Side chains at a nanobody interface with a DUF1840 protein

The surface covered by the binder consisted of helices and an adjoining loop on a DUF1840 domain-containing protein from Burkholderiaceae. It mixed aromatic and aliphatic side chains with charged ones, whose long carbon stems can also serve as packing surfaces. The binder was a nanobody, with three variable loops, CDR1 to CDR3, on a supporting framework. All structures and binding effects described here were computed, not measured.

Target sequence: MLVKFHSNATPDVVMLRDLAGYLLGIIGKRIGSRGVILHDEVGTAIDRLETVLKEDERIAYEHGAVYHPLSRTAEPSGMGLQSRALPFLDMLREARRKDADIIWSA

Starting nanobody: QVQLVESGGGLVQAGGSLRLSCAASGSISNIVRMGWYRQAPGKQRELVAAILQGIYENFGDFVKGRFTISRGNAKNTVYLQMNSLSVEDTAVYYCAALLLRSLTDAKQYWGQGTQVTVSS

Folding the sequences together gives this model.
């Protein structure tokens, strides 16, 4: 149920498999049992993730308070996709800054 | 250059079922998500369900457990199975696809919608 992302650049990031699968899919990876985002792929991954999250935020604003493809509730709680993806996006940013790989296991 | 065509809507009695289909065509190589929204008269369009990589996602408490999204054999087709329908499910149902068109450009495309009417 949980997926753990590890990088020498940051503390581990843990999330539910459904969220991990969505975020990895955006950056062109398949979740699998484990995998890697190589240090030279991290910049492209950031670009893809930021681009999709920005469009998701625009769509949610236009069509209601809470638009989140992985949310279990329609409550306008402020826990949108961008907030739930932020720890992963921060990991990518630190990995780029420190030229580090990210690995995950499910 | 992206077309989304919905089908399967119509009139159904309360307690009944419908299965909606959506097929995407055109420049669709980088679809990252497909899903269904609905809009009842006088209400905002709301997300019903979305799918990425075959993971089932139901959103909103009103549809929980009654609606199931699935992907066809070709990844450019999605279905919405709607069971135990009630009059509150009456709406226009829209297919949507989110495409990552370049590293800096993502866009959601919409179908024209299919009417679902649930009578008591």
């Amino acid at each position: 149920m949980l997926v753990k992302f590890h990088s020498n650049a940051t503390p581990d990031v843990v999330m539910l498999r459904d969220l991990a699968g969505y975020l990895l899919g955006i950056i062109g990876k398949r979740i699998g049992s484990r995998g890697v985002i190589l240090h030279d792929e991290v910049g492209t991954a950031i670009d893809r993730l930021e681009t999709v999250l920005k469009e998701d935020e625009r769509i949610a604003y236009e069509h209601g308070a809470v638009y989140h493809p992985l949310s279990r509730t329609a409550e306008p709680s402020g826990m949108g996709l961008q907030s739930r993806a932020l720890p992963f996006l921060d990991m990518l940013r630190e990995a780029r800054r420190k030229d580090a790989d990210i690995i995950w296991s499910a | 250059q992206v077309q989304l065509v919905e089908s399967g809507g119509g009139l159904v009695q309360a307690g009944g079922s419908l299965r909606l289909s959506c097929a995407a065509s055109g420049s669709i190589s980088n679809i990252v998500r497909m899903g269904w929204y609905r809009q009842a008269p006088g209400k905002q369009r709301e997300l019903v369900a979305a799918i990425l990589q075959g993971i089932y996602e139901n959103f909103g408490d009103f549809v929980k457990g009654r609606f199931t999204i699935s992907r066809g054999n070709a990844k450019n087709t999605v279905y919405l199975q709607m069971n135990s329908l009630s009059v509150e499910d009456t709406a226009v149902y829209y297919c949507a696809a989110l495409l990552l068109r370049s590293l800096t450009d993502a866009k959601q495309y919409w179908g024209q919608g299919t009417q679902v009417t649930v009578s008591s």

Residues were numbered sequentially along each chain, without an antibody numbering scheme. In the starting model, CDR3 lay along a target helix. Binder Leu103 rested on target Thr44 and Arg48, binder Leu100 on target Arg48 and Thr51, and binder Leu98 and Ala106 both met target Glu55. Binder Arg33 and Leu52 touched target Tyr22, while the framework reached target His63 and Tyr67. Each step made replacements in the incumbent, the best design up to that point, and was judged against it.

Step 1, p.Arg33Trp + p.Glu57Thr + p.Asn58Asp, was predicted to be helpful. In CDR1, Arg33 had formed a hydrogen bond to target Tyr22 and a salt bridge with target Asp56; tryptophan packed against target Pro69 instead. In CDR2, position 57 gave up only marginal contacts, while Asp58, unlike the asparagine, engaged the target, touching Pro69 and hydrogen bonding to Thr73 and the Leu70 backbone. Binder Val32 and Ala50 also gained contacts. Aromatic rings often sit well against proline, but the credit could not be assigned to one replacement. All three were carried forward.

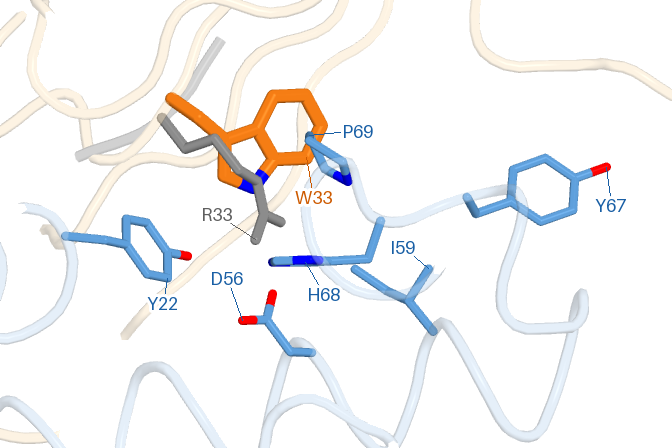
The site of p.Arg33Trp, with the old side chain in gray, the new one in orange, and target residues including Tyr22, Asp56 and Pro69 in blue. These views use one predicted model apiece and draw its polar contacts as dashes; only those that persist from model to model count as bonds in the text.

Step 2 made p.Trp33Ile, which was expected to reduce affinity greatly. Tryptophan had leaned on target Pro69, and with isoleucine the nanobody could not be placed reliably. A short, branched side chain probably lacked the reach that tryptophan and arginine shared. Trp33 stayed.

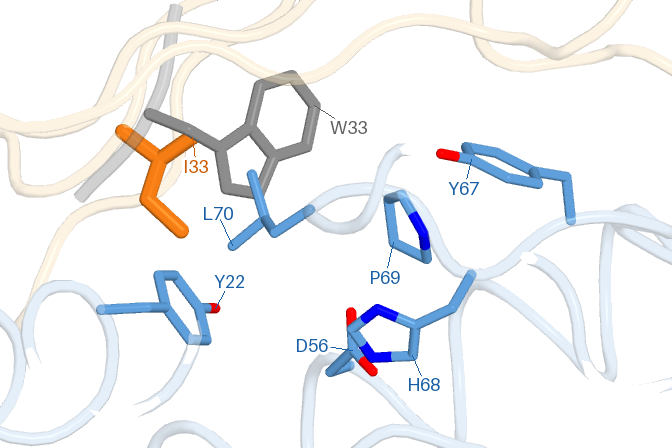
Binder p.Trp33Ile among target Tyr22, Asp56 and Tyr67 to Leu70.

In step 3, p.Val32Tyr + p.Gln53Gly + p.Leu103Pro was predicted to be very harmful. Val32 in CDR1 had nestled among target Tyr22, Ile26 and Val52, Gln53 in CDR2 had covered target Tyr22 and Gly25, and Leu103 had held CDR3 against the helix. No dependable complex emerged. Tyrosine may have crowded a hydrophobic site suited to valine, but with three loops altered at once the cause remained open. The set was dropped.

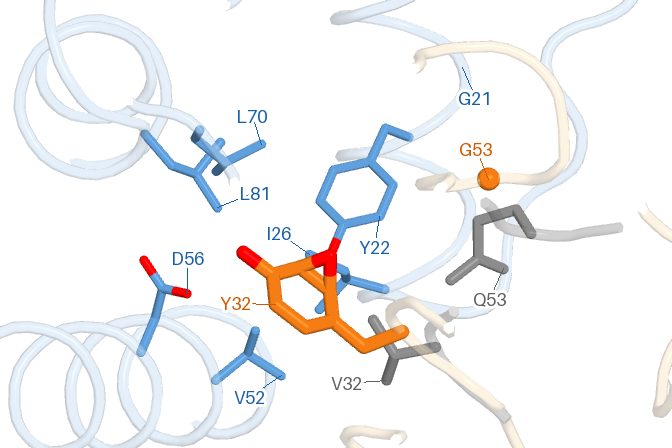
Binder p.Val32Tyr and p.Gln53Gly, with target residues including Tyr22, Ile26 and Val52.

The replacement in step 4, p.Thr104Gln, was predicted to be harmless but brought no gain. Threonine at this CDR3 position had only grazed target Thr51, and glutamine merely brushed target Asp47 and Thr51. Elsewhere, binder Asp58 lost its hydrogen bond to target Thr73 at no evident cost. The incumbent was retained.

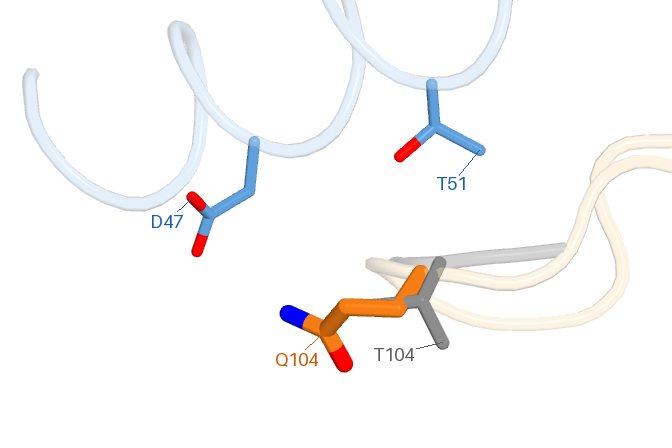
Binder p.Thr104Gln beside target Asp47 and Thr51.

Step 5 introduced p.Ala106Ser and was expected to reduce affinity sharply. The alanine, in CDR3, had fitted against target Thr51 and Glu55, whereas the serine variant had no trustworthy placement. Serine adds only an oxygen, but a hydroxyl in a snug site must shed water and find a new partner, and perhaps none was available. Alanine was kept.

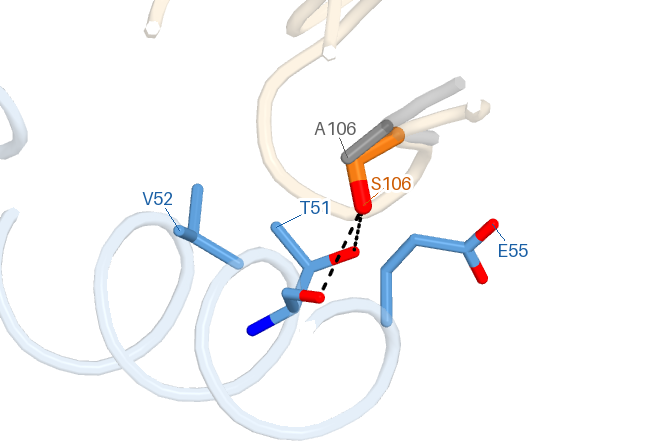
Binder p.Ala106Ser with target Thr51, Val52 and Glu55.

For p.Ala50Gly, in step 6, the predicted effect was severely harmful. Ala50 in CDR2 had touched target Pro69, and without its methyl group the binding arrangement became uncertain. Glycine both removes a packing surface and loosens the backbone, and either could have mattered. The incumbent stood.

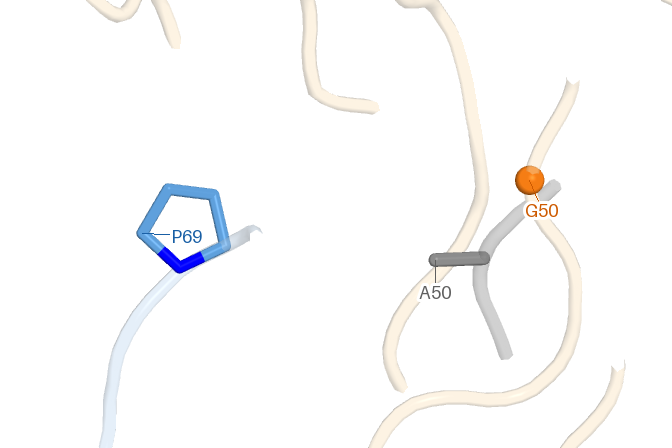
Binder p.Ala50Gly next to target Pro69.

Step 7, p.Ser102Leu, was expected to leave affinity about the same. Serine in CDR3 had scarcely reached target Thr51, and leucine made no lasting contact. A few contacts changed elsewhere, with binder Trp33 reaching target Ile59, for example, but to no net effect. A hydrophobic side chain generally offers little without a surface to bury itself against. It was not adopted.

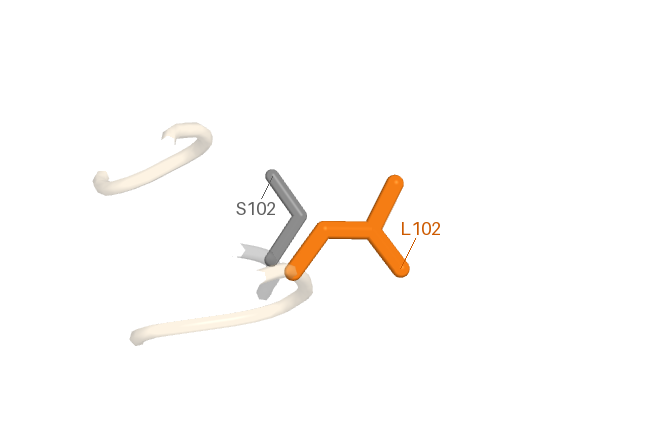
Binder p.Ser102Leu, with no target residue near enough to be drawn.

Step 8 combined p.Tyr56Phe + p.Leu100Ile + p.Ala106Val and was predicted to be highly harmful. Tyr56 in CDR2 had lain on target Asp18 and Gly21, while binder Leu100 and Ala106 had fitted the helix around target Thr51. The variant yielded no credible complex and was discarded. Though conservative on paper, these replacements removed a hydroxyl and put two branches close to the CDR3 backbone, possibly spoiling its fit; their separate effects were unknown.

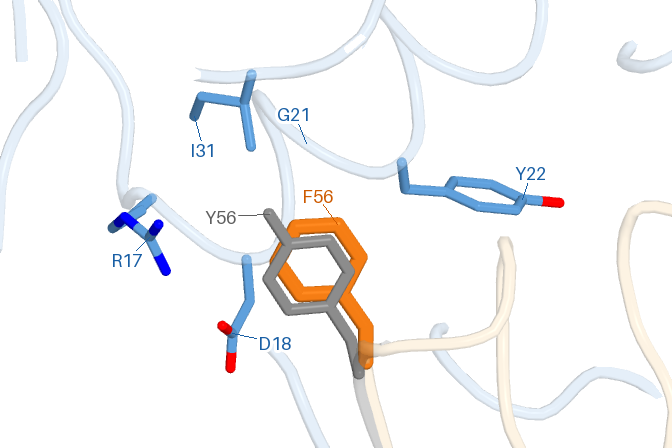
Binder p.Tyr56Phe, overlaid on the earlier design's pose, near target Asp18, Gly21 and Tyr22.

With p.Leu98Val, step 9 was expected to reduce affinity substantially. Leu98 in CDR3 had packed against target Glu55, and the valine variant could not be positioned with any certainty. Valine is hydrophobic too but one carbon shorter, which suggested that length and shape mattered here. Leucine remained.

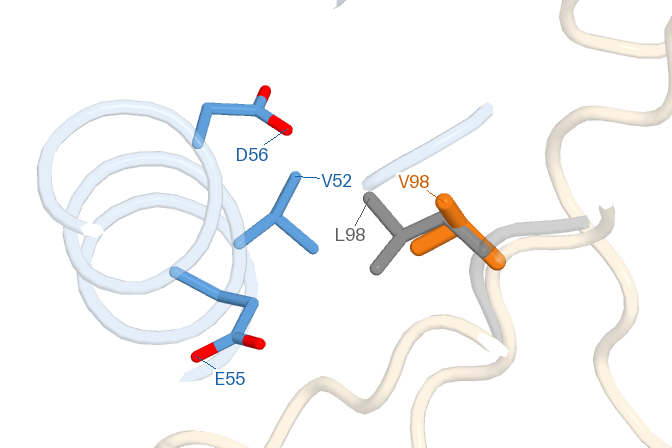
Binder p.Leu98Val, superimposed on the earlier design's pose, with target Val52, Glu55 and Asp56.

In step 10, p.Asp58Asn + p.Leu98Tyr + p.Asp105Tyr was predicted to be strongly harmful. Binder Asp58 had bonded to target Leu70 and Thr73, binder Leu98 had met target Glu55, and Asp105 in CDR3 had hardly touched the target. No reliable model showed what became of these contacts. A bulky ring at position 98 was a plausible suspect, given the sensitivity seen with valine, but it was not tested alone. None was kept.

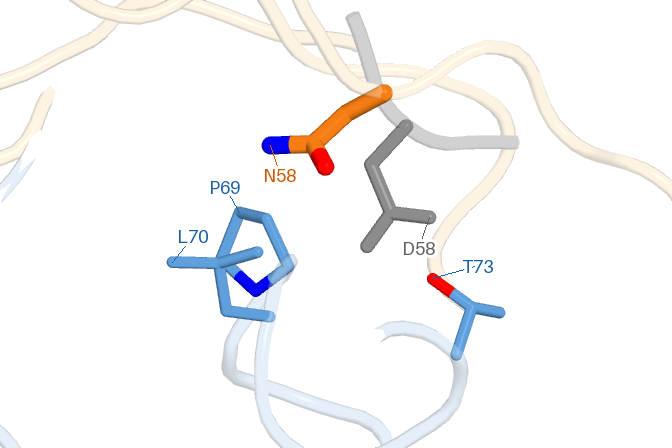
Binder p.Asp58Asn, laid onto the earlier design's pose, with target Pro69, Leu70 and Thr73.

Step 11 brought p.Leu98Ile + p.Leu103Asp + p.Asp105Gly, a set expected to reduce affinity by a wide margin. It altered two leucines that had rested on the target helix, and the position of the nanobody was left unresolved. Isoleucine changed the branching, aspartate put a charge where leucine had met target Thr44 and Arg48, and glycine may have loosened CDR3. Any could have contributed, and the incumbent held.

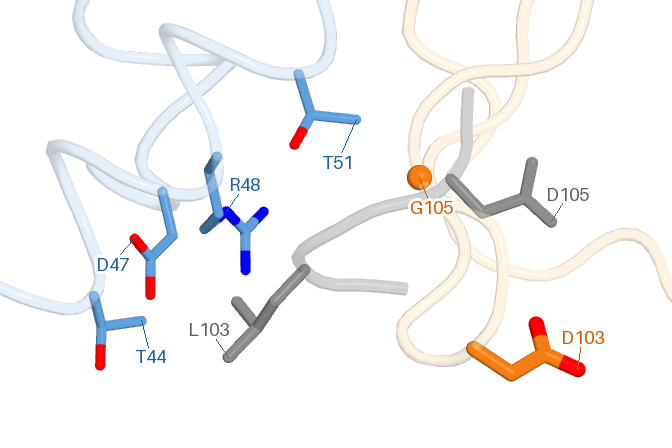
Binder p.Leu103Asp and p.Asp105Gly, overlaid on the earlier design's pose, with target Thr44, Asp47, Arg48 and Thr51.

The single replacement of step 12, p.Leu100Asp, was predicted to be very harmful. Leucine had spanned target Arg48, Thr51 and Val52; aspartate gave no convincing complex. A nearby arginine might seem to invite an acid, but this site apparently depended on nonpolar packing, and burying a carboxylate is costly. Leu100 was retained.

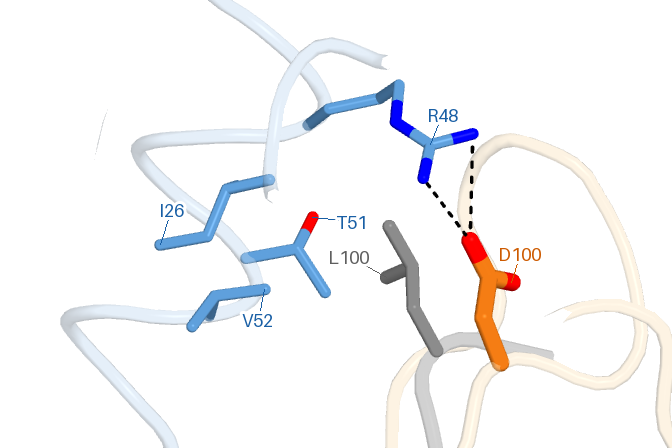
Binder p.Leu100Asp among target Ile26, Arg48, Thr51 and Val52.

Step 13 made p.Leu103Pro alone, and it was expected to enhance affinity. Proline preserved the packing on target Thr44 and Arg48 and the backbone hydrogen bond to target Thr51, and a bond between the two main chains appeared at target Arg48. Binder Thr104 now met target Asp47, and binder Trp33 and Gln108 gained hydrogen bonds to target Asp56 and Glu55, respectively, although the bond to target Thr73 was lost. The proline ring may have steadied CDR3 in a suitable shape. This variant became the incumbent, and it implied that the loss in step 3 had involved the other replacements.

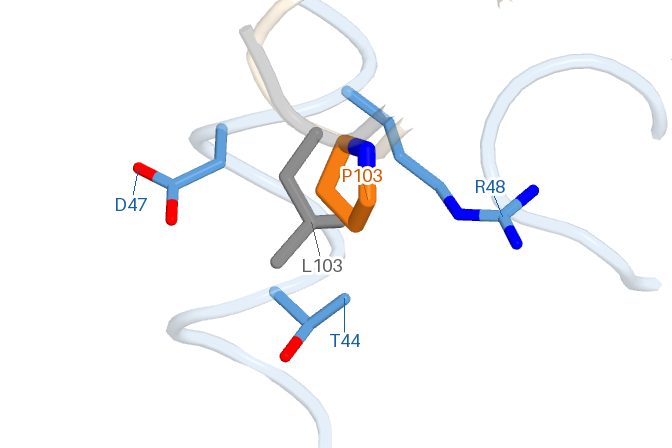
Binder p.Leu103Pro beside target Thr44, Asp47 and Arg48.

Step 14, p.Trp33Arg + p.Gln53Gly + p.Leu98Arg, was predicted to be severely harmful. It removed the binder's ring from target Ile59 and Pro69, its glutamine from target Tyr22 and Gly25, and its leucine from target Glu55. Although target Glu55 and Asp56 offered possible partners for the arginines, no dependable arrangement resulted. Opposite charges apparently could not make up for the combined loss of packing, and the set was rejected.

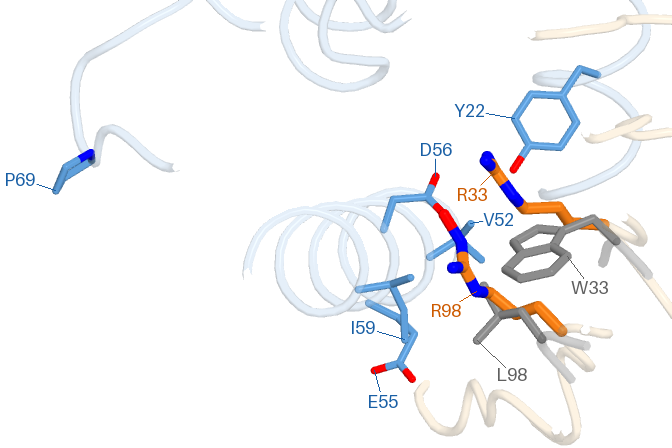
Binder p.Leu98Arg and p.Trp33Arg, with target residues including Glu55, Asp56, Ile59 and Pro69.

In step 15, p.Gln53Phe was expected to reduce affinity. Glutamine had lain across target Tyr22 and Gly25, but phenylalanine found no stable contact, and binder Gln108 lost its hydrogen bond to target Glu55. The rigid ring probably could not follow the surface as the flexible glutamine had. Gln53 stayed.

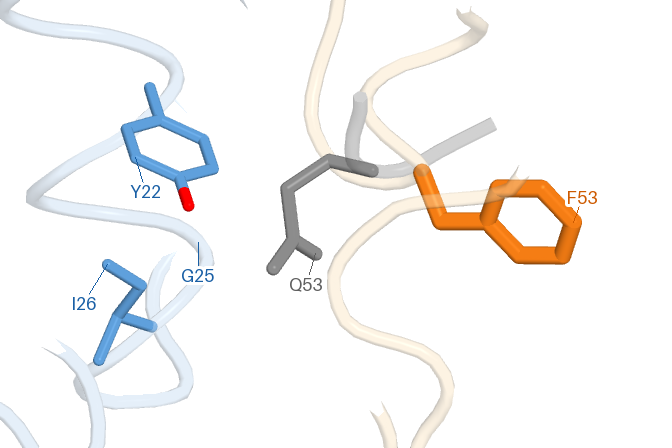
Binder p.Gln53Phe with target Tyr22, Gly25 and Ile26.

Step 16 placed p.Gln53Gly at the same position and was predicted to be harmful. Glycine only skimmed target Tyr22, and binder Asp58, Ala106 and Gln108 each lost a contact. The site seemed to need a side chain both long and adaptable. The penalty was smaller than in steps 3 and 14, suggesting that the accompanying replacements had added damage there. The incumbent was unchanged.

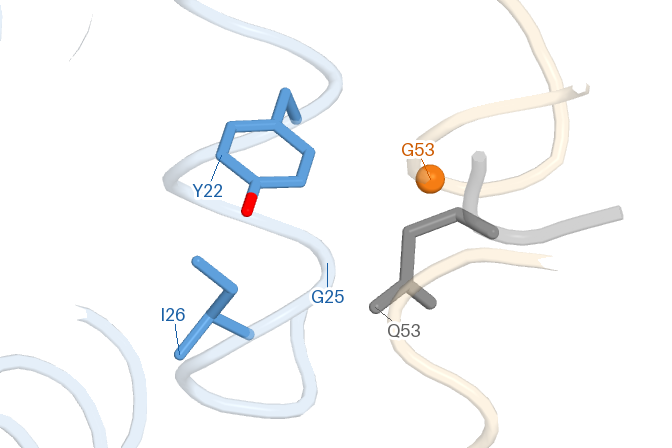
Binder p.Gln53Gly with target Tyr22, Gly25 and Ile26.

For step 17, p.Asp58Ser, the predicted effect was helpful. Aspartate had packed on target Pro69, Leu70 and Arg72 and bonded to the backbone of target Leu70 and Ser71. Serine instead bonded to the backbone of target Val66 and His68, and the binding pose shifted. Binder Trp33 traded target Asp56 and Pro69 for Val66, and binder Leu52 also left target Pro69. Framework Tyr37 gained packing on target His63 and a hydrogen bond to the backbone of target Gly64. A small hydroxyl, able to donate as well as accept hydrogen bonds, may have allowed a better fit to this loop. The replacement was kept.

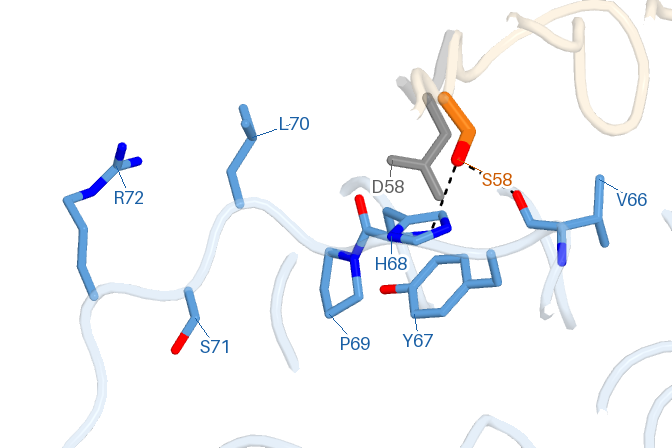
Binder p.Asp58Ser along the target stretch from Val66 to Arg72.

The best design overall was that of step 17, carrying p.Arg33Trp + p.Glu57Thr + p.Asn58Ser + p.Leu103Pro relative to the start. It was predicted to bind far better than the starting nanobody, and its interface was modelled with confidence.

Final nanobody: QVQLVESGGGLVQAGGSLRLSCAASGSISNIVWMGWYRQAPGKQRELVAAILQGIYTSFGDFVKGRFTISRGNAKNTVYLQMNSLSVEDTAVYYCAALLLRSPTDAKQYWGQGTQVTVSS

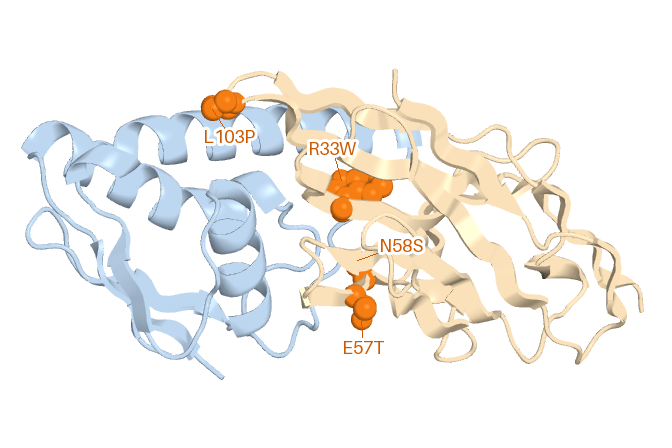
The whole final complex, with the target in pale blue, the binder in pale orange and the side chains that differ from the start as orange spheres.

Along the target helix from Thr44 to Glu55, the predictions favored closely fitted nonpolar side chains in CDR3: leucines at 98 and 100, proline at 103 and alanine at 106. Around target Tyr22, they favored binder Gln53 over either a ring or no side chain, alongside binder Val32, Leu52 and Tyr56, which were never varied alone. From target Ile59 into the loop, they favored a large aromatic at binder position 33 and a small hydrogen-bonding serine at 58, supported by framework Tyr37, Leu47 and Trp110.

The predictions argued against shortening binder Trp33 or Leu98, putting an acid at 100 or a hydroxyl at 106, and using glycine at 50 or 53. Larger side chains at the peripheral binder positions 102 and 104 offered nothing, whereas at the closely packed positions even one added oxygen or one missing carbon carried a large predicted cost.